# Designing a nanobody against a Flavobacteriaceae HMA domain

The target is an HMA (heavy-metal-associated) domain-containing protein from Flavobacteriaceae, or possibly one domain of it.

Target sequence: MDQKNENQIEFKIQKEMTEKILHLKIKGMHCQSGCANGIDSMLKEQKGIIKSETSFDKSSSIIEYDPKQISEEKILSLIKDRGFEVEVVTEKGASVNG

Starting nanobody: EVQLVESGGGVVQPGGSLRLSCAASGFTISPDPMYWYRQAAGIERELIASIFSSGDTTYVDSVKGRFTISRDNSENTMYLQMNSLRAEDTGLYYCAALLVGYGEDGESYYYWGQGTLVTVSS

Predicted starting complex, target first:
């Protein structure tokens, strides 16, 4: 009788963690077509990026990614390397504070 | 103030369908990205479907082809149509929204609903 391996179960659950959402505030963009779309085009080429939407008008980028393939730190560095300042917008916690 | 309220959960047999609703108040849903997550017992909450500001949608592989995320701007409500339901779809389903509050002091907020329970069992 096969015994389940608790280590394999934990590994499989962790390995199957789904995509995450990263919200960035980005400074230094000058337009949508050159800067913001350029960030999206660069991110689209990175393994692990599912989709991004970078907005010049909102000075922001919203990025869905697979953390098993690309790290938050790598995403930040790619955008910084293009000459932009970035800040991670953290969650304000759950709305259950009622 | 921003509020998200899920509804439409229930008990359904394998192969059945449910439509979940996420009614929003305090903001207009169409320009902000919104998401569905689910949480099964003993497992961390997982993202399952996204709708972006552009209207583009993405799905994780386990639900692709079976679930459809959509928005109805006239009702200020996001939906998750769930077809061909399986026992492993059982869980608490949450909607979430990411509101970018840039313009004043750059604050942005993630908002979550309280969840609606889906049970798929024979």
């Amino acid at each position: 009788m096969d015994q389940k391996n608790e280590n394999q179960i934990e590994f499989k659950i962790q390995k199957e963690m789904t995509e995450k959402i990263l919200h960035l505030k980005i400074k230094g963009m000058h337009c949508q077509s050159g800067c913001a779309n350029g960030i999206d085009s660069m991110l689209k080429e990175q393994k692990g990026i599912i989709k991004s939407e970078t907005s010049f008008d909102k000075s922001s980028s919203i990025i869905e990614y697979d953390p098993k393939q690309i790290s938050e730190e790598k995403i930040l560095s790619l955008i910084k390397d293009r000459g932009f300042e970035v800040e991670v917008v953290t969650e304000k916690g759950a709305s259950v504070n009622g | 103030e921003v509020q998200l309220v899920e509804s439409g959960g229930g008990v359904v047999q394998p192969g059945g369908s449910l439509r979940l609703s996420c009614a929003a108040s305090g903001f207009t849903i169409s320009p902000d990205p919104m998401y569905w997550y689910r949480q099964a017992a003993g497992i961390e909450r997982e993202l399952i479907a996204s709708i972006f500001s552009s209207g583009d949608t993405t799905y994780v592989d386990s639900v692709k082809g079976r679930f459809t995320i959509s928005r109805d701007n006239s009702e200020n409500t996001m939906y998750l149509q769930m077809n061909s339901l399986r026992a492993e779809d059982t869980g608490l389903y949450y909607c979430a929204a990411l509101l970018v509050g840039y313009g004043e002091d750059g604050e942005s907020y993630y908002y979550w609903g309280q969840g609606t329970l889906v049970t798929v069992s024979s």

The site lies mainly on the target's strands, where hydrophobic I21 and I62 sit among H23, K51, E53 and E64, with E19, K58 and K92 in loops. Everything said here about binding, structures and outcomes alike, is computed rather than measured.

Each round mutates the reference, the best nanobody so far. Numbering runs sequentially along each chain, following no antibody scheme.

## Round 1: P33V + V100Y

Q: P33 in CDR1 grazes target I62, while V100 in CDR3 rests against target H23 and K58. What do valine and tyrosine do here?

A: Predicted affinity is lower. The variant has no reliable pose, so contacts cannot explain why.

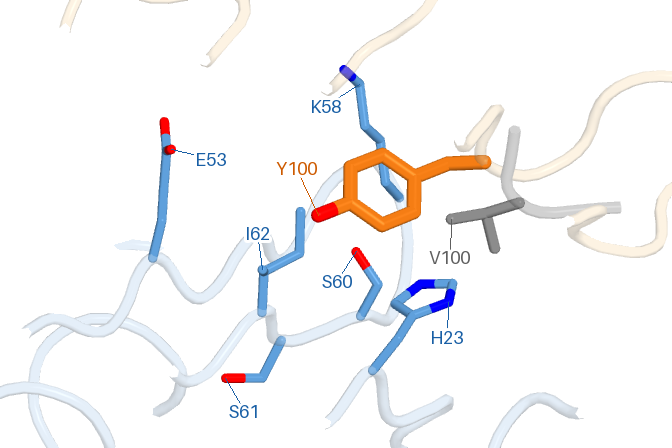
V100Y near target H23, K58 and I62, with the old side chain gray, the new orange and target residues blue. In every panel, a dashed line is a polar contact in that particular model; some don't hold up in repeat predictions, and the text doesn't count them.

## Round 2: S54R + D56L

Q: In CDR2, S54 hydrogen-bonds to target E53, and D56 forms a salt bridge with target K51 while lying near E53's like charge. How do arginine and leucine compare?

A: Computed binding goes down sharply, and no dependable pose emerges. Losing those polar contacts is a possible cause.

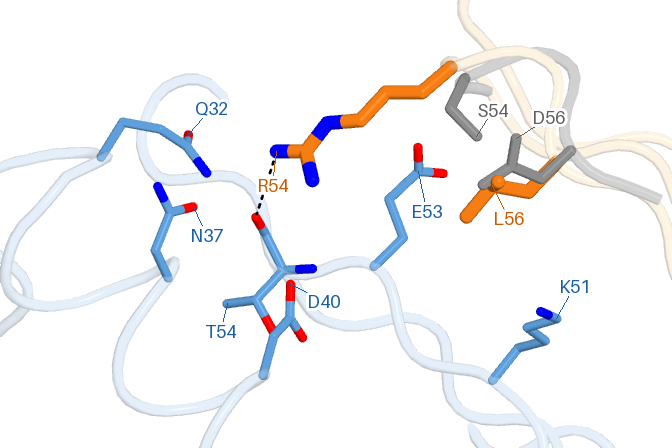
S54R + D56L near target K51 and E53.

## Round 3: S108R

Q: S108 in CDR3 brushes target H23, V89 and K92. What happens with a long, positive side chain?

A: It is predicted to be strongly deleterious. Crowding or charge repulsion is conceivable, but the pose is too uncertain to tell.

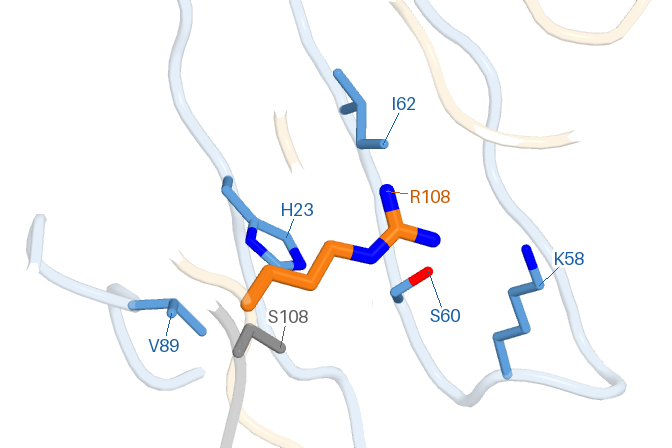
S108R overlaid on the reference pose, near target H23, K58 and V89.

## Round 4: P33Y + V100I

Q: The nanobody still has P33 skimming target I62 and V100 against target H23 and K58. What about tyrosine and isoleucine?

A: Predicted affinity is much higher, and this becomes the reference. In a shifted pose, Y33 lies against target E53 and I62 and hydrogen-bonds to E53, while I100 contacts target K58, S60 and I62.

Nanobody D32 gains a salt bridge with target K58, and nanobody S53 and Y110 gain hydrogen bonds to target E53 and H23, respectively. Fuller coverage of the target's hydrophobic I62 probably helps, though neither mutation can be credited alone.

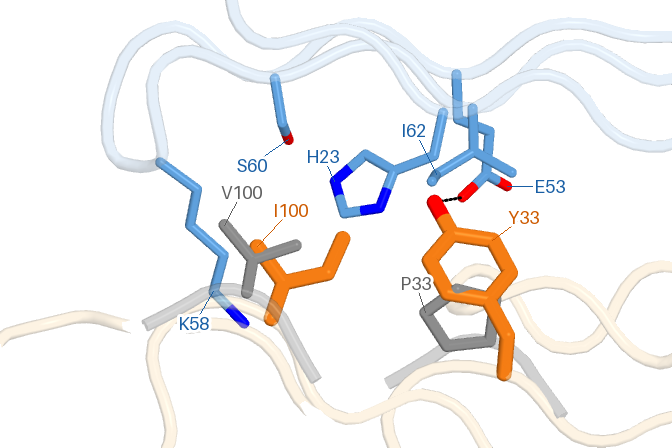
P33Y + V100I near target E53, K58, S60 and I62.

## Round 5: F52Y + D56G

Q: In CDR2, F52 lies across target K51 and E53, and D56 pairs with that lysine. What follows from adding a hydroxyl and removing the acid?

A: Computed binding drops steeply. Y52 keeps its packing and hydrogen-bonds to target E64, but G56 has no salt bridge, and nanobody S53 loses its backbone bond to target E53. These losses seem to outweigh the gain.

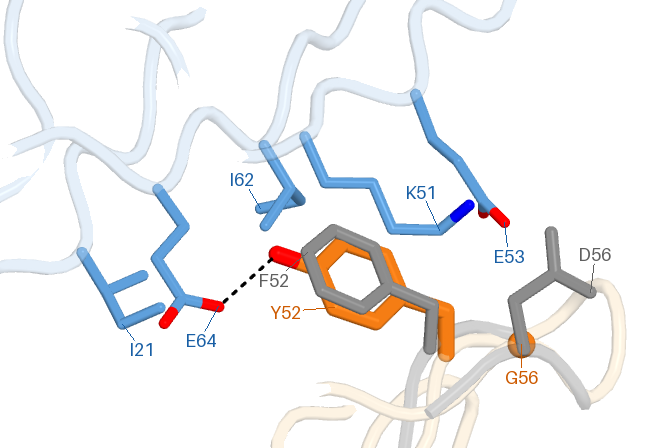
F52Y + D56G near target K51, E53 and E64.

## Round 6: T58N + Y109N

Q: T58 in CDR2 touches target I50 and K51 and hydrogen-bonds to target E64; Y109 in CDR3 now has no stable partner. How do asparagines fare?

A: Predicted affinity is far lower. N58 hydrogen-bonds to target E19 and E64, and N109 grazes target G93. Exposed hydrogen bonds compete with water and may not repay the loss of threonine's packing.

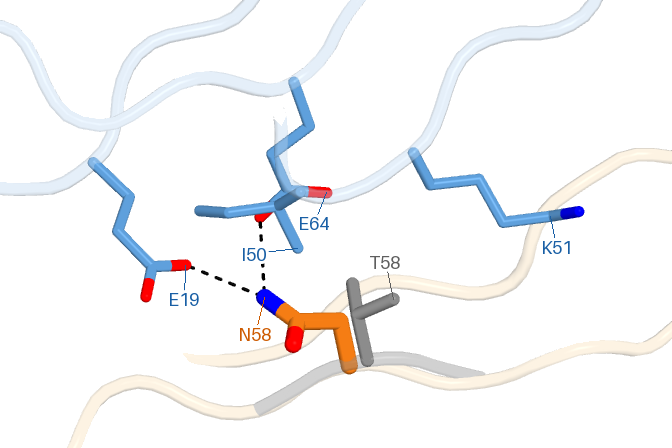
T58N near target E19, I50, K51 and E64.

## Round 7: E107P

Q: E107 in CDR3 forms a salt bridge with target K92. What does proline do in its place?

A: It is predicted to be beneficial and joins the reference. P107 makes no lasting contact, but the pose shifts: nanobody I100 reaches target H23 and forms a backbone hydrogen bond with target K58, although framework D61 nears the like-charged target E19. Proline may stiffen the loop in a useful shape.

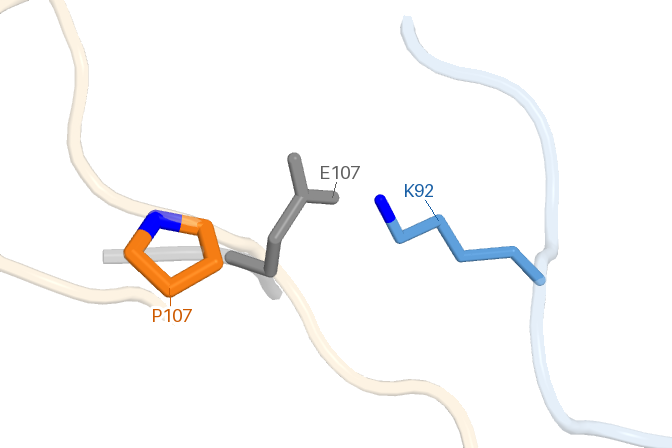
E107P near target K92.

## Round 8: T58Y + E104G

Q: Nanobody T58 contacts target K51 and E64. E104 in CDR3 rests on target K27 and S59 and hydrogen-bonds to target G28 and S59. What if the first grows and the second shrinks?

A: Computed binding goes far down. Y58 touches only target I50, and G104 trades the old contacts for a backbone bond to target K25. Either mutation could be responsible, though position 58 also changes in round 6.

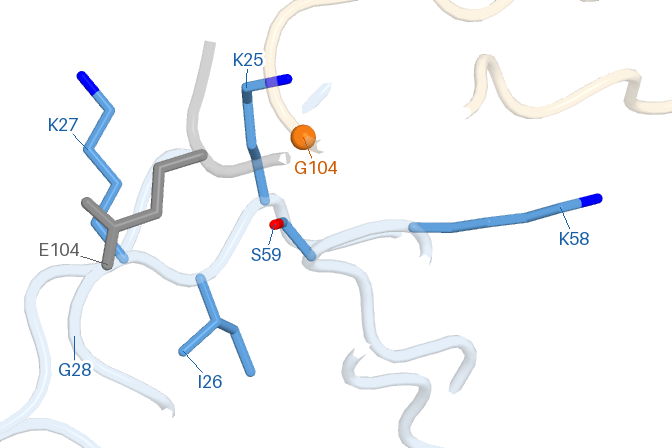
E104G near target K25, K27, G28 and S59.

## Round 9: E104H

Q: Suppose only nanobody E104 changes, beside target K27, G28 and S59. How does histidine compare?

A: It is predicted to be neutral, and the reference stays. H104 lies along target K25, I26 and K27 and retains the backbone bond to target S59, suggesting that the negative charge is dispensable.

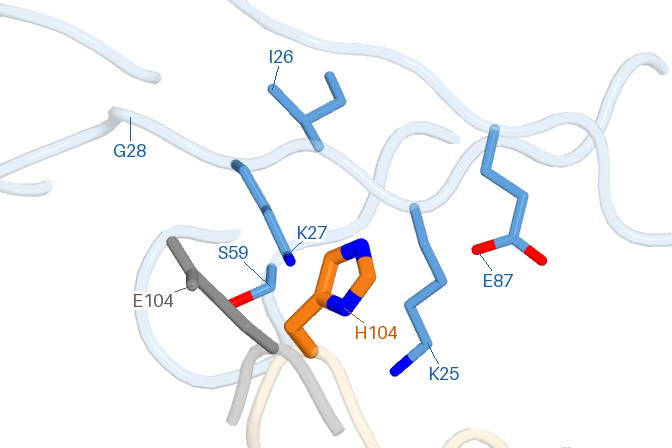
E104H near target K25, I26, K27 and S59.

## Round 10: S53R

Q: S53 in CDR2 hydrogen-bonds to target E53 through its backbone and side chain. What does arginine bring?

A: Predicted affinity is about the same. R53 keeps the backbone bond, hydrogen-bonds to target S55 and leans on target K58, whose like charge may offset the gains.

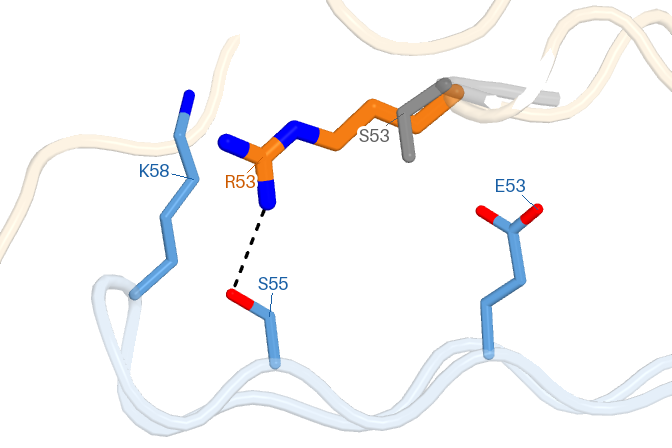
S53R near target E53, S55 and K58.

## Round 11: I100L

Q: Nanobody I100 nestles among target H23, K58, S60 and I62. Does moving its branch point matter?

A: Computed binding hardly changes. Leucine touches the same residues without the backbone bond to target K58, so filling the space probably matters more than exact shape.

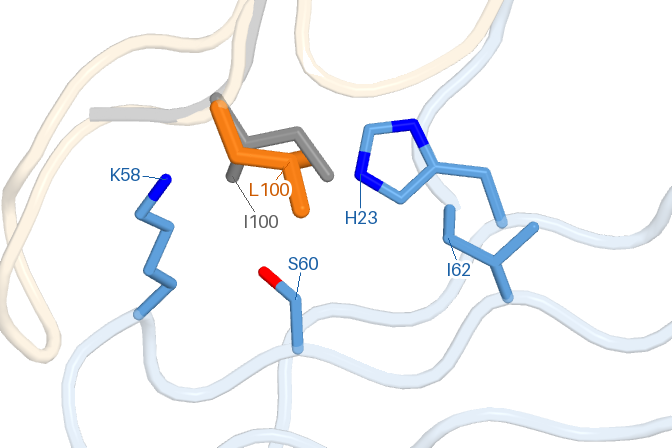
I100L near target H23, K58, S60 and I62.

## Round 12: F52G + S108T

Q: Nanobody F52 covers target K51 and E53, while nanobody S108 just reaches target H23 and V89. What do glycine and threonine yield?

A: The pair is predicted to be highly deleterious. T108 fits more closely against those neighbours, but G52 loses contact and nanobody S53 no longer bonds to target E53. The missing ring is the likelier cause.

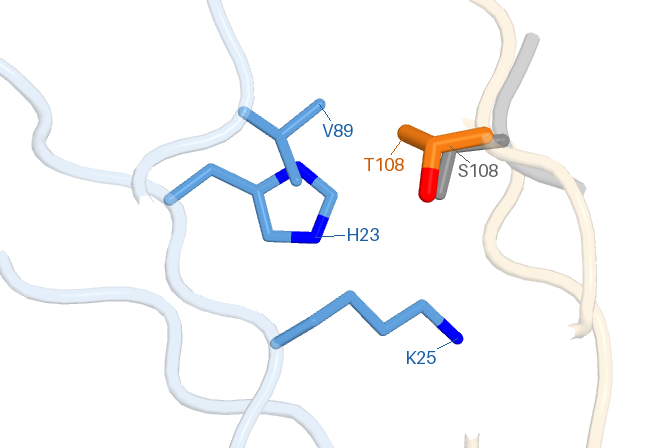
S108T near target H23, K25 and V89.

## Round 13: Y102K

Q: Y102 in CDR3 sits against target D57 and K58. What is the effect of lysine?

A: Predicted affinity holds roughly steady. K102 only skims those residues, so the ring's packing apparently contributes little.

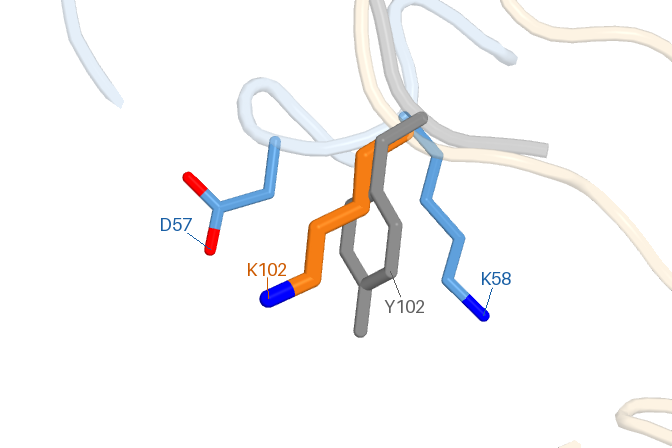
Y102K near target D57 and K58.

## Round 14: Y33F

Q: Nanobody Y33 contacts target I62 and E53, hydrogen-bonding to the latter. What happens without its hydroxyl?

A: The change is predicted to be neutral. F33 preserves the packing without the hydrogen bond, which points to the ring as the useful part.

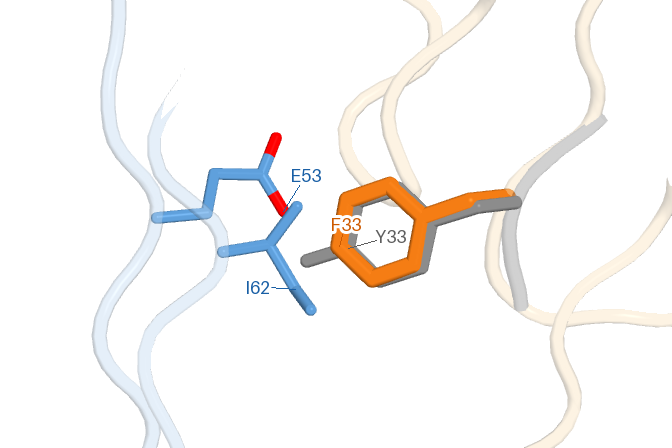
Y33F near target E53 and I62.

## Round 15: S50H

Q: S50 in CDR2 hydrogen-bonds to target E64. How does histidine fare there?

A: Computed binding goes down substantially. H50 meets target I21 but loses the bond, while nanobody Y33 and T58 lose packing against target E53 and K51, respectively. The larger side chain probably unsettles a snug region.

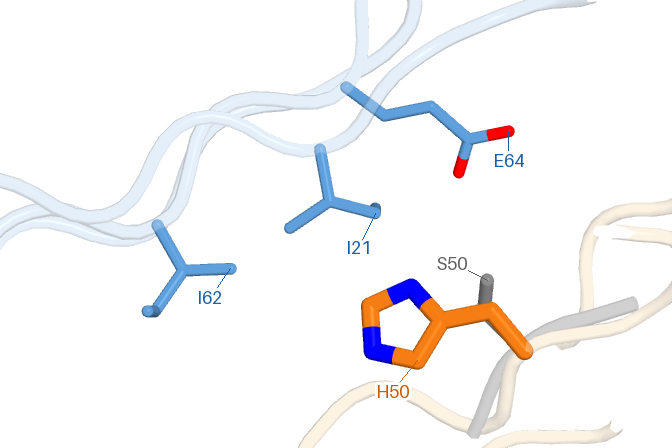
S50H near target I21, I62 and E64.

## Round 16: E104S + Y111N

Q: In CDR3, E104 engages target K27, G28 and S59, and Y111 brushes target N97. What do smaller polar residues do?

A: Predicted affinity is essentially unchanged. N111 has no regular partner, while S104 still touches target K27 and keeps the backbone bond to target S59, which may suffice.

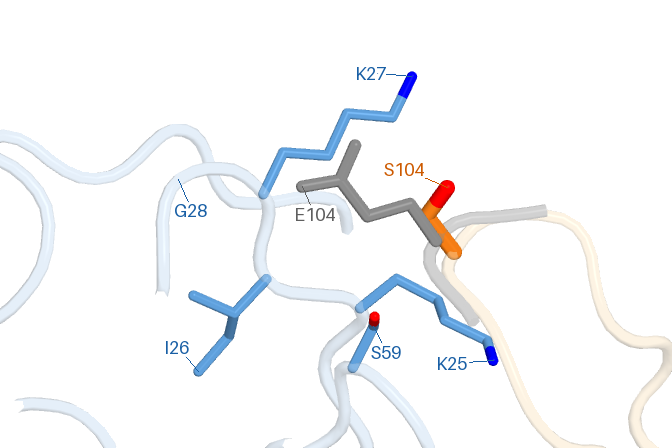
E104S near target K27, G28 and S59.

## Round 17: D32G + F52G

Q: D32 in CDR1 pairs with target K58, and nanobody F52 rests on target K51 and E53. What if both become glycine?

A: Predicted affinity is much lower. The salt bridge and most of the ring's contact vanish, and nanobody S53 and S54 lose hydrogen bonds to target E53. As in round 12, F52 appears to brace CDR2, though it is never mutated alone.

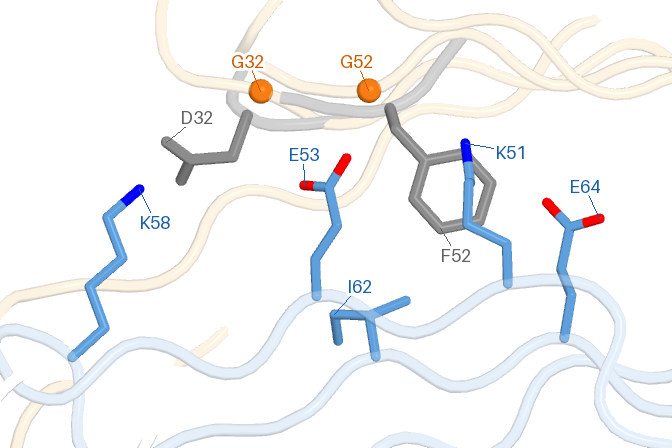
D32G + F52G near target K51, E53 and K58.

## The final design

The best design carries P33Y + V100I + E107P, and its predicted affinity is far higher than the starting nanobody's.

Final sequence: EVQLVESGGGVVQPGGSLRLSCAASGFTISPDYMYWYRQAAGIERELIASIFSSGDTTYVDSVKGRFTISRDNSENTMYLQMNSLRAEDTGLYYCAALLIGYGEDGPSYYYWGQGTLVTVSS

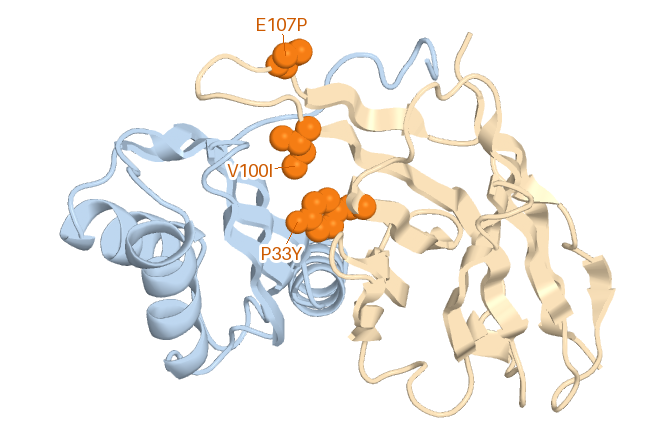
The final complex, with the target pale blue, the nanobody pale orange and the mutated side chains as orange spheres.

## What this target wants from a binder

The predictions favor covering target I62 and its neighbours with an aromatic ring at nanobody position 33 and isoleucine or leucine at 100. At 107, they prefer proline to a salt-bridging glutamate.

In CDR2, they favor a small hydrogen-bonding serine at 50, facing target E64. They also support keeping nanobody F52, S54, D56 and T58 against target K51, E53 and E64, although that evidence comes from paired mutations. Nanobody positions 53, 102 and 104 tolerate the polar replacements tried, without predicted gain.

The models argue against histidine at 50, arginine at 108, and giving up CDR2's packing or salt bridge, even when new hydrogen bonds appear in exchange.